Interviewer: The target is a bacterial acylphosphatase, with this sequence: MSRVKLRIRGRVQGVGFRHFARLEAEKYGLVGHTKNRIDGSVEIEVQGDKTSIQSFIGAMHIGPGYAEVGSVEITEIEENPYEKTFRVIF

The starting binder is this nanobody: QVQLVESGGGLVQSGDSLRLSCTASGRISSDYEMGWYRQAPGKRRELVADINSRGETRYADSVKGRFTISRDNTKDTVYLQMNSLKPEDTAVYYCNADGDFSRPPYWGKGTQVTVSS

Co-folded model of the target and the binder:
Amino acid sequence: MSRVKLRIRGRVQGVGFRHFARLEAEKYGLVGHTKNRIDGSVEIEVQGDKTSIQSFIGAMHIGPGYAEVGSVEITEIEENPYEKTFRVIF
Amino acid sequence: QVQLVESGGGLVQSGDSLRLSCTASGRISSDYEMGWYRQAPGKRRELVADINSRGETRYADSVKGRFTISRDNTKDTVYLQMNSLKPEDTAVYYCNADGDFSRPPYWGKGTQVTVSS
């Protein structure tokens, strides 16, 4: 199990990106959260199996149809054993 | 198909107040997160304020304490009360409804706010 933080830049806010991320995370059995940042980026923390995380990252480079993904920055971070779902947060 | 229509923009002097309204022309689920973005000449579109379905609000640092976002789900309307306006608030203000993956997002065409010194 591992946990990563993604910072996604581009035309990514106001386009359904966070809900898209939640559906993809649920598809791969991943937990964590996603939120919009004030700087216009989407932040995602996602935790689970490494292979599933790689599949999720691939989907984030694509995004939903209304999005234009410019970059995806990835950082390994400490696991959170208390998270049991993937949530869209404020 | 839903259209978001902004109103309340205009030309005002520094220190004045304006209230922007954004009304949906069709039904919008109360689950939509509503927000105001702005774009000044030569700058990227930036988030000003947003409000989720539970009424929680968030503000850009540059407007905190001066602007207030609110929503009236019975009228499919979101408001932005803008107090103590400054010339740097000059921009086109856009309303956004950000829904789930299976429902399209909506953007208004924008309303111009111009603050003279």
């Amino acid at each position: 199990m591992s946990r990563v933080k993604l910072r996604i830049r581009g035309r990514v806010q106001g386009v359904g990106f966070r809900h898209f991320a939640r559906l993809e995370a649920e598809k791969y059995g991943l937990v964590g959260h996603t939120k919009n940042r004030i700087d216009g980026s989407v932040e995602i923390e996602v935790q689970g199996d490494k292979t599933s995380i790689q599949s999720f990252i691939g989907a984030m480079h694509i995004g939903p149809g209304y999005a234009e993904v410019g970059s995806v920055e990835i950082t390994e971070i400490e696991e959170n054993p208390y998270e049991k779902t993937f949530r869209v947060i404020f | 198909q839903v259209q978001l229509v902004e109103s309340g923009g205009g030309l005002v002097q520094s220190g004045d107040s304006l209230r922007l309204s954004c009304t949906a022309s069709g039904r919008i689920s109360s689950d939509y997160e509503m927000g105001w973005y702005r774009q000044a000449p030569g700058k990227r579109r930036e988030l000003v304020a947003d409000i989720n379905s539970r009424g929680e609000t968030r503000y850009a640092d540059s407007v905190k304490g001066r602007f207030t976002i609110s929503r009236d789900n019975t009228k499919d309307t979101v408001y932005l009360q803008m107090n103590s306006l400054k010339p740097e608030d000059t921009a086109v203000y856009y309303c956004n409804a950000d829904g789930d993956f299976s429902r399209p997002p909506y953007w208004g065409k924008g309303t111009q706010v111009t603050v003279s010194s």

Where do they meet?

Designer: Numbering each chain sequentially, rather than by an antibody scheme, the site centers on the target's Gln13 to Gly16 loop and the following helix, which carries Arg18, His19 and Phe20. The binder's CDR3 covers this stretch, while CDR2 lies against the target's Asn36, Ile38 and Phe90. All structures and binding changes here are computed predictions, not measurements.

Interviewer: Taking that design as the baseline, what does P105V in CDR3 do?

Designer: It is predicted to impair binding. The binder's Pro105 rests against the target's Val15 and Tyr66, and with valine the complex cannot be placed reliably. Valine is also nonpolar, so the missing ingredient may be proline's ring and its restraint on the backbone.

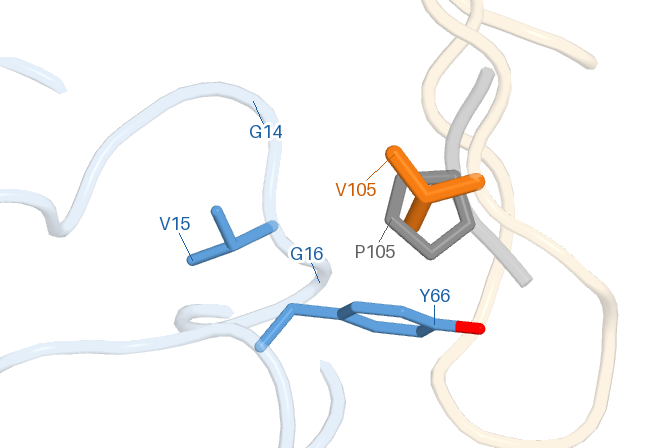
P105V is shown beside the target's Gly14, Val15, Gly16 and Tyr66, with the old side chain gray, the new one orange and target residues blue. Only one of the repeated predictions is pictured each time, with dashes for its possible hydrogen bonds; the discussion ignores those that don't recur across predictions.

Interviewer: What about R58G, in CDR2?

Designer: Predicted binding is weaker. Arg58 hydrogen-bonds to the backbone of the target's Asn36 and lies against Asn36, Ile38 and Phe90, whereas glycine only grazes Phe90. The salt bridge to the target's Arg18 also passes from the binder's Glu33 to its Asp50, leaving Glu33 against Arg18 and Val88. That rearrangement apparently cannot replace the arginine.

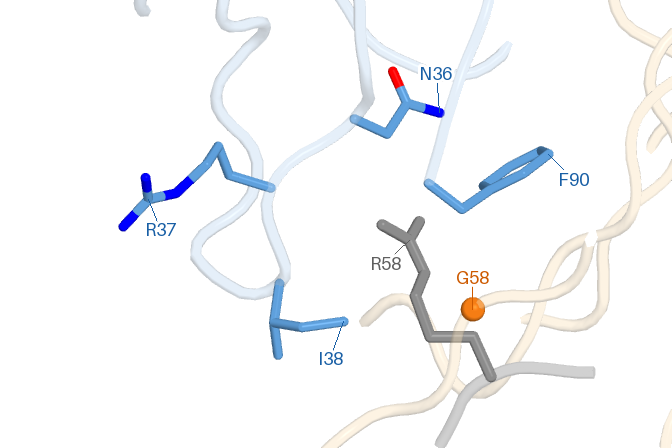
R58G is shown with the target's Asn36, Arg37, Ile38 and Phe90.

Interviewer: And I51D/P104W, spanning CDR2 and CDR3?

Designer: This mutant is predicted to bind much worse. Ile51 only brushes the target's Phe90 and Pro104 has no consistent contact, yet no dependable pose emerges. Lost contacts don't explain that. Either substitution might disturb the binder's own shape.

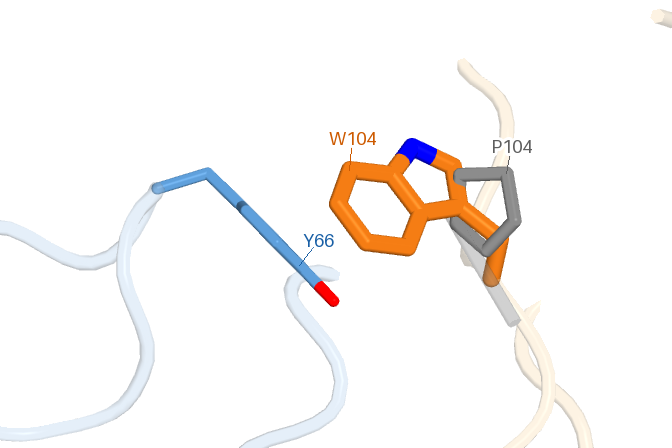
P104W is shown near the target's Tyr66.

Interviewer: How does R58N/N96T fare?

Designer: It is predicted to weaken binding sharply, leaving the pose uncertain. In the baseline, Arg58 hydrogen-bonds to the target's backbone at Asn36, and Asn96 in CDR3 does so at Gly14. The replacements are polar but may lack the reach or geometry, and their effects can't be separated.

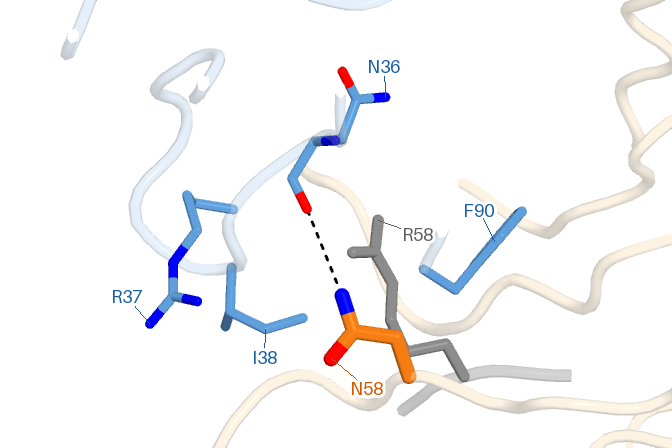
R58N is shown with the target's Asn36, Arg37, Ile38 and Phe90.

Interviewer: What happens with N96Q/F101V, both in CDR3?

Designer: Predicted binding is far weaker, with no trustworthy pose. Glutamine lengthens the side chain that bonds to the target's Gly14. Valine removes the Phe101 ring, which lies among the target's His19, Phe20, Leu23 and Pro64. Either change could be responsible.

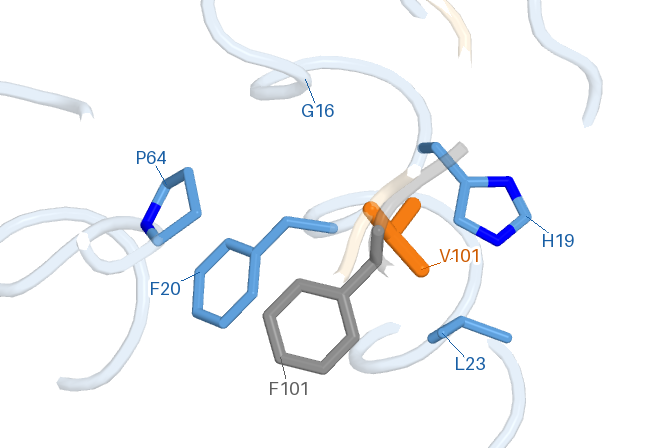
F101V, laid onto the baseline pose, is shown with the target's Gly16, His19, Phe20, Leu23 and Pro64.

Interviewer: What about D98N, also in CDR3?

Designer: It is predicted to impair binding severely. Asp98 hydrogen-bonds to the backbone of the target's Gly14 and Gly16 and forms a salt bridge with Arg18. Asparagine is nearly the same size but neutral, and gives no reliable pose. I infer that this site needs a negative charge, which suits both backbone NH groups and an arginine.

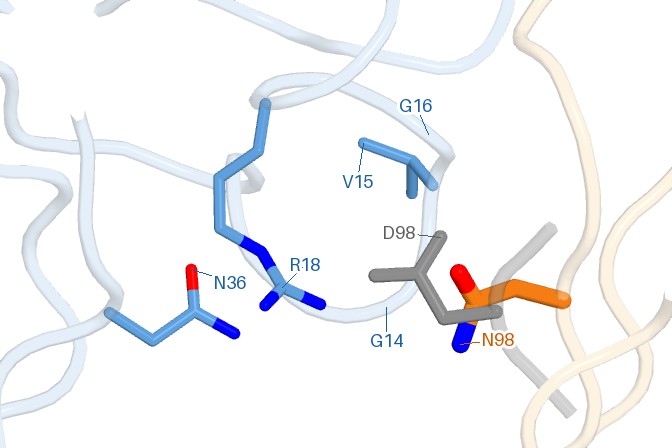
D98N is shown with the target's Gly14, Val15, Gly16, Arg18 and Asn36.

Interviewer: And E33F, in CDR1?

Designer: The mutant is predicted to bind worse. Glu33 pairs with the target's Arg18 and touches Phe90. Phenylalanine sits against Arg18, Val88 and Phe90, and the binder's Phe101 gains contact with Gly16, but the added packing seems not to repay the lost salt bridge.

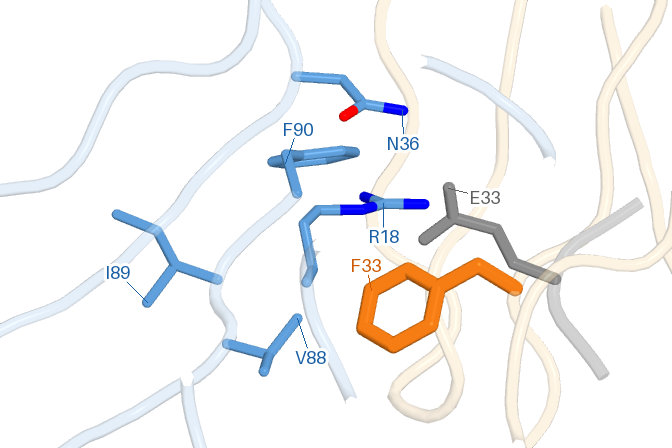
E33F is shown with the target's Arg18, Asn36, Val88, Ile89 and Phe90.

Interviewer: What does N52F/D98T do?

Designer: Predicted binding is much weaker, and the pose is unresolved. Asn52 in CDR2 lies against the target's Phe90, while threonine at 98 removes the charge facing Arg18. The result fits D98N, although the bulkier Phe52 could contribute.

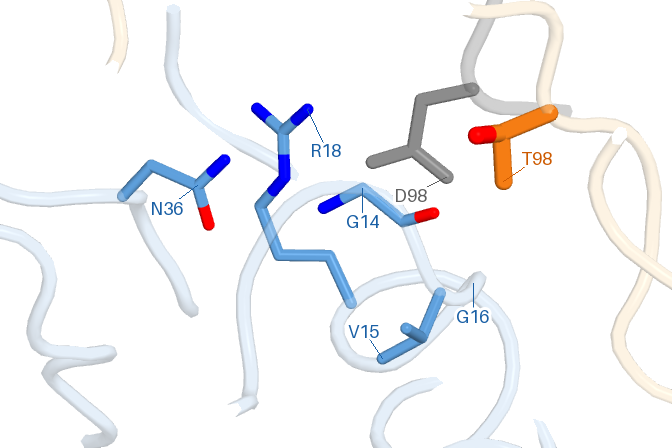
D98T is shown with the target's Gly14, Val15, Gly16, Arg18 and Asn36.

Interviewer: How about D100Y, in CDR3?

Designer: It is predicted to improve binding, and becomes the baseline. Asp100 simply rests against the target's His19. Tyr100 reaches Val88 and hydrogen-bonds to His19 through its own backbone, while the binder's Phe101 gives up packing on His19 and Leu23. The loop appears to reseat itself, with the ring finding a nonpolar partner.

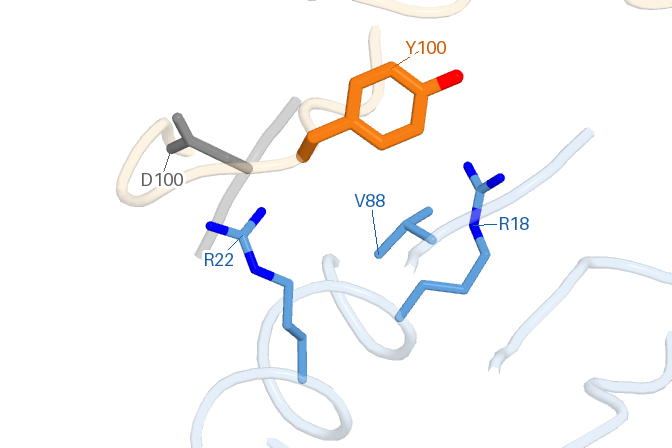
D100Y, with the old binder laid onto the new pose, is shown with the target's Arg18, Arg22 and Val88.

Interviewer: On that baseline, what does D98E do?

Designer: Predicted binding is stronger, so Glu98 is carried forward. It retains aspartate's salt bridge with the target's Arg18 and hydrogen bonds to Gly14 and Gly16. It adds a bond to the Phe17 backbone and packing on Gly16. The extra methylene probably seats the same charge more snugly in the loop.

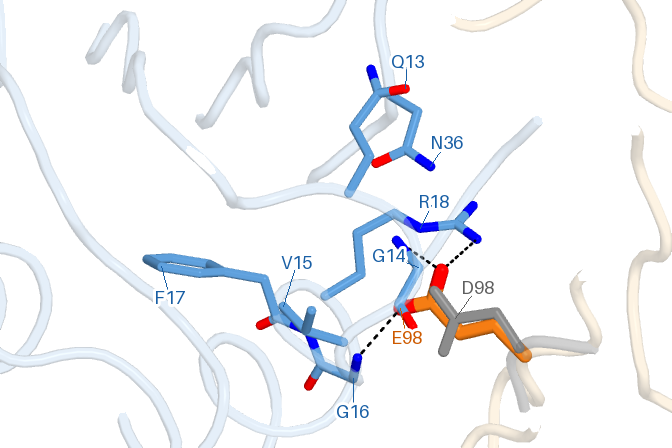
D98E is shown with the target's Gln13 to Arg18 stretch and Asn36.

Interviewer: And S102R, further along CDR3?

Designer: It is predicted to weaken binding, so the baseline stays. Ser102 just skims the target's His19, and arginine finds no steady partner. So small a contact change explains little.

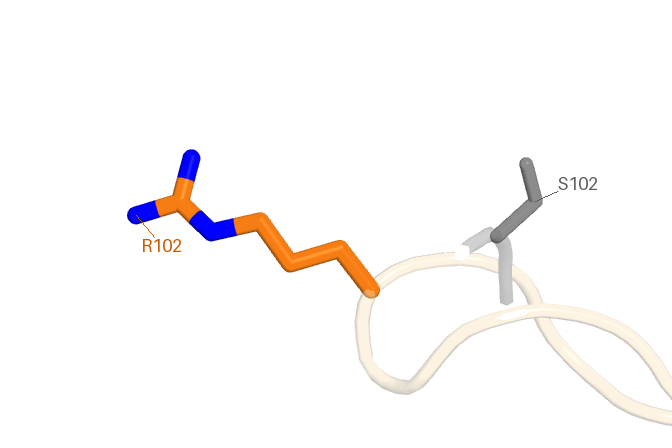
S102R is shown with the old binder laid onto the new pose and no target residue close enough to draw.

Interviewer: What about S102R/R103Y?

Designer: That pair is predicted to bind better, and both substitutions join the baseline. Arg103 touches the target's His19, whereas Tyr103 spreads over Gly16, His19 and Phe20. Arg102 only skims His19, and the binder's Arg58 gains contact with Ile38. Since S102R alone is unfavorable, the tyrosine makes the difference, plausibly by laying its flat ring against this aromatic patch.

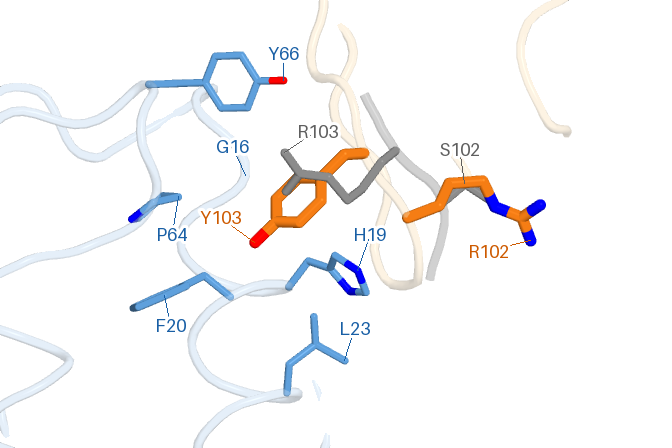
R103Y and S102R are shown with the target's Gly16, His19, Phe20, Leu23, Pro64 and Tyr66.

Interviewer: How does N96I/Y100M compare?

Designer: Predicted binding is weaker. Ile96 still touches the target's Gly14 but loses asparagine's hydrogen bond. Met100 still touches Val88 but loses the backbone bond to His19. The binder's Pro105 gains contact with Gly14, yet packing seems a poor exchange for those bonds. Neither substitution can be singled out.

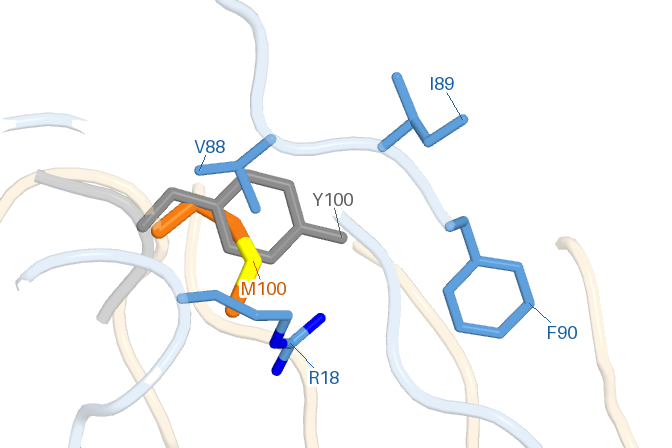
Y100M is shown with the target's Arg18, Val88, Ile89 and Phe90.

Interviewer: And Y100H?

Designer: It is predicted to impair binding greatly. Histidine loses tyrosine's contact with the target's Val88 and the bond to His19, only brushing His19 and Arg22. The binder's Tyr103 also leaves Gly16 and His19, and Arg58 leaves Ile38, though Phe101 regains Leu23. This suggests that Tyr100 positions its neighbors in a way the smaller, more polar ring cannot.

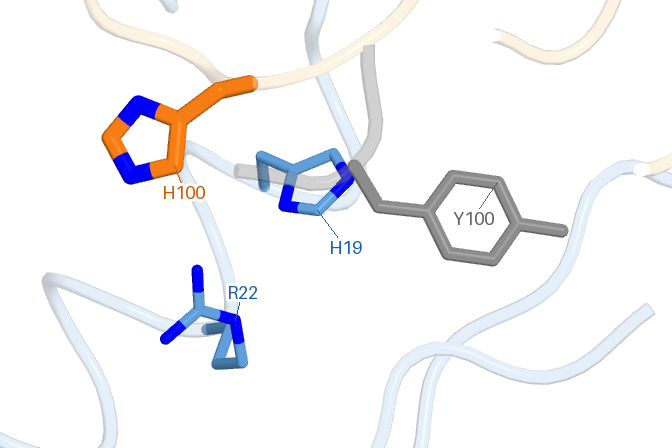
Y100H, with the old binder laid onto the new pose, is shown with the target's His19 and Arg22.

Interviewer: What does R102N do?

Designer: The mutant is predicted to bind worse. Both side chains make only glancing contact with the target's His19, so the contacts offer no explanation. Arginine loses to serine beside Arg103 but beats asparagine beside Tyr103, so its value may depend on its neighbor.

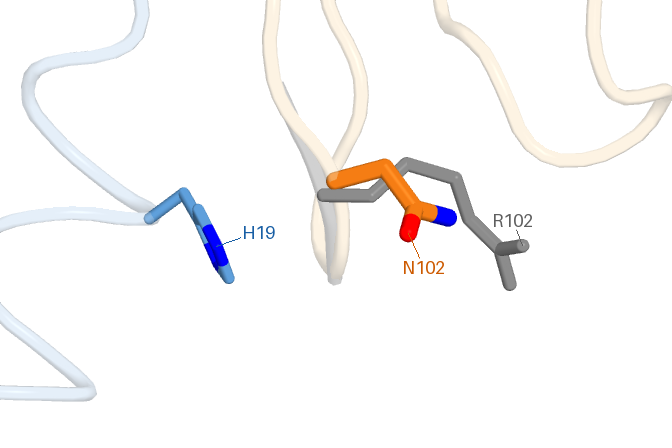
R102N is shown with the target's His19.

Interviewer: What about E98F?

Designer: Predicted binding is far weaker, with no credible pose. Glu98 bonds to the backbone of the target's Gly14 and Gly16 and pairs with Arg18. A bulky, uncharged ring can do neither, which again points to a need for an acid.

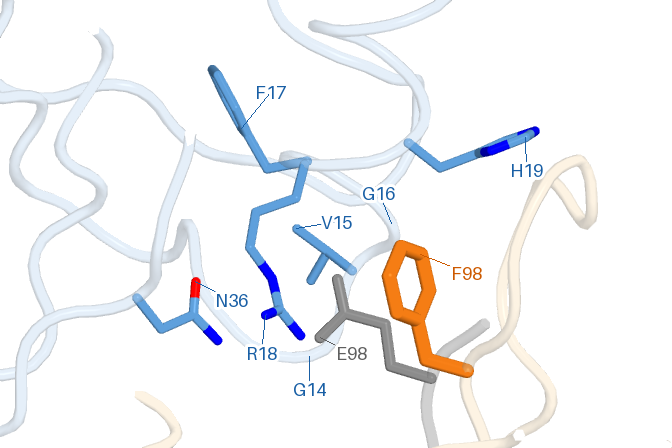
E98F is shown with the target's Gly14 to His19 stretch and Asn36.

Interviewer: And Y100F/P105L?

Designer: It is predicted to weaken binding drastically, and the complex can't be placed with confidence. Phenylalanine removes the hydroxyl from the ring that meets the target's Val88, while leucine replaces the proline against Val15 and Tyr66. P105V makes the proline's loss a suspect, but the hydroxyl may matter too.

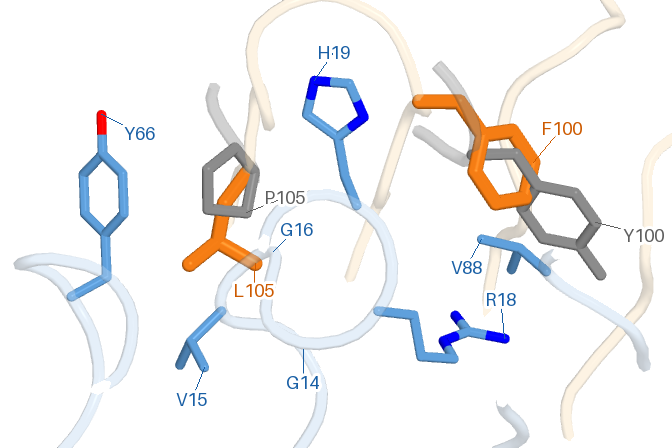
Y100F and P105L, laid onto the baseline pose, are shown with the target's Gly14, Val15, Gly16, Arg18, His19, Tyr66 and Val88.

Interviewer: Which design comes out best overall?

Designer: The one carrying D98E/D100Y/S102R/R103Y. It is predicted to bind far better than the start, with a confidently modelled interface. Its sequence is: QVQLVESGGGLVQSGDSLRLSCTASGRISSDYEMGWYRQAPGKRRELVADINSRGETRYADSVKGRFTISRDNTKDTVYLQMNSLKPEDTAVYYCNAEGYFRYPPYWGKGTQVTVSS

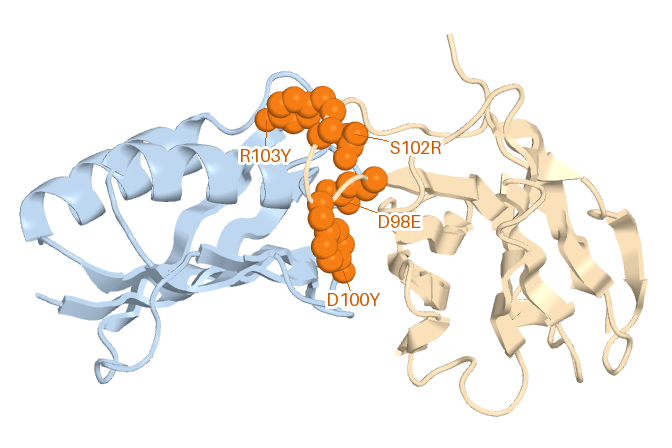
The whole final complex is shown with the target pale blue, the binder pale orange and the side chains that differ from the start as orange spheres.

Interviewer: So what does this target want from a binder?

Designer: The predictions favor an acid at binder position 98, preferably glutamate, facing the target's glycine-rich loop and Arg18, with Glu33 also pairing with that arginine. They favor tyrosine at 100, reaching the target's Val88, and at 103, covering Gly16, His19 and Phe20, with Arg102 alongside. They also favor keeping Arg58 against the target's Asn36, Ile38 and Phe90, and Pro105 against Val15 and Tyr66. The binder's Asn96 and Trp107 both bond to the Gly14 backbone and look worth preserving, although Asn96 changes only in pairs and Trp107 is untested.

The predictions argue against neutralizing position 98, replacing Tyr100 with histidine, stripping away the Arg58 side chain or giving up Pro105. Nonpolar bulk appears to help where it adds packing while leaving the salt bridges and backbone hydrogen bonds around the target's loop intact.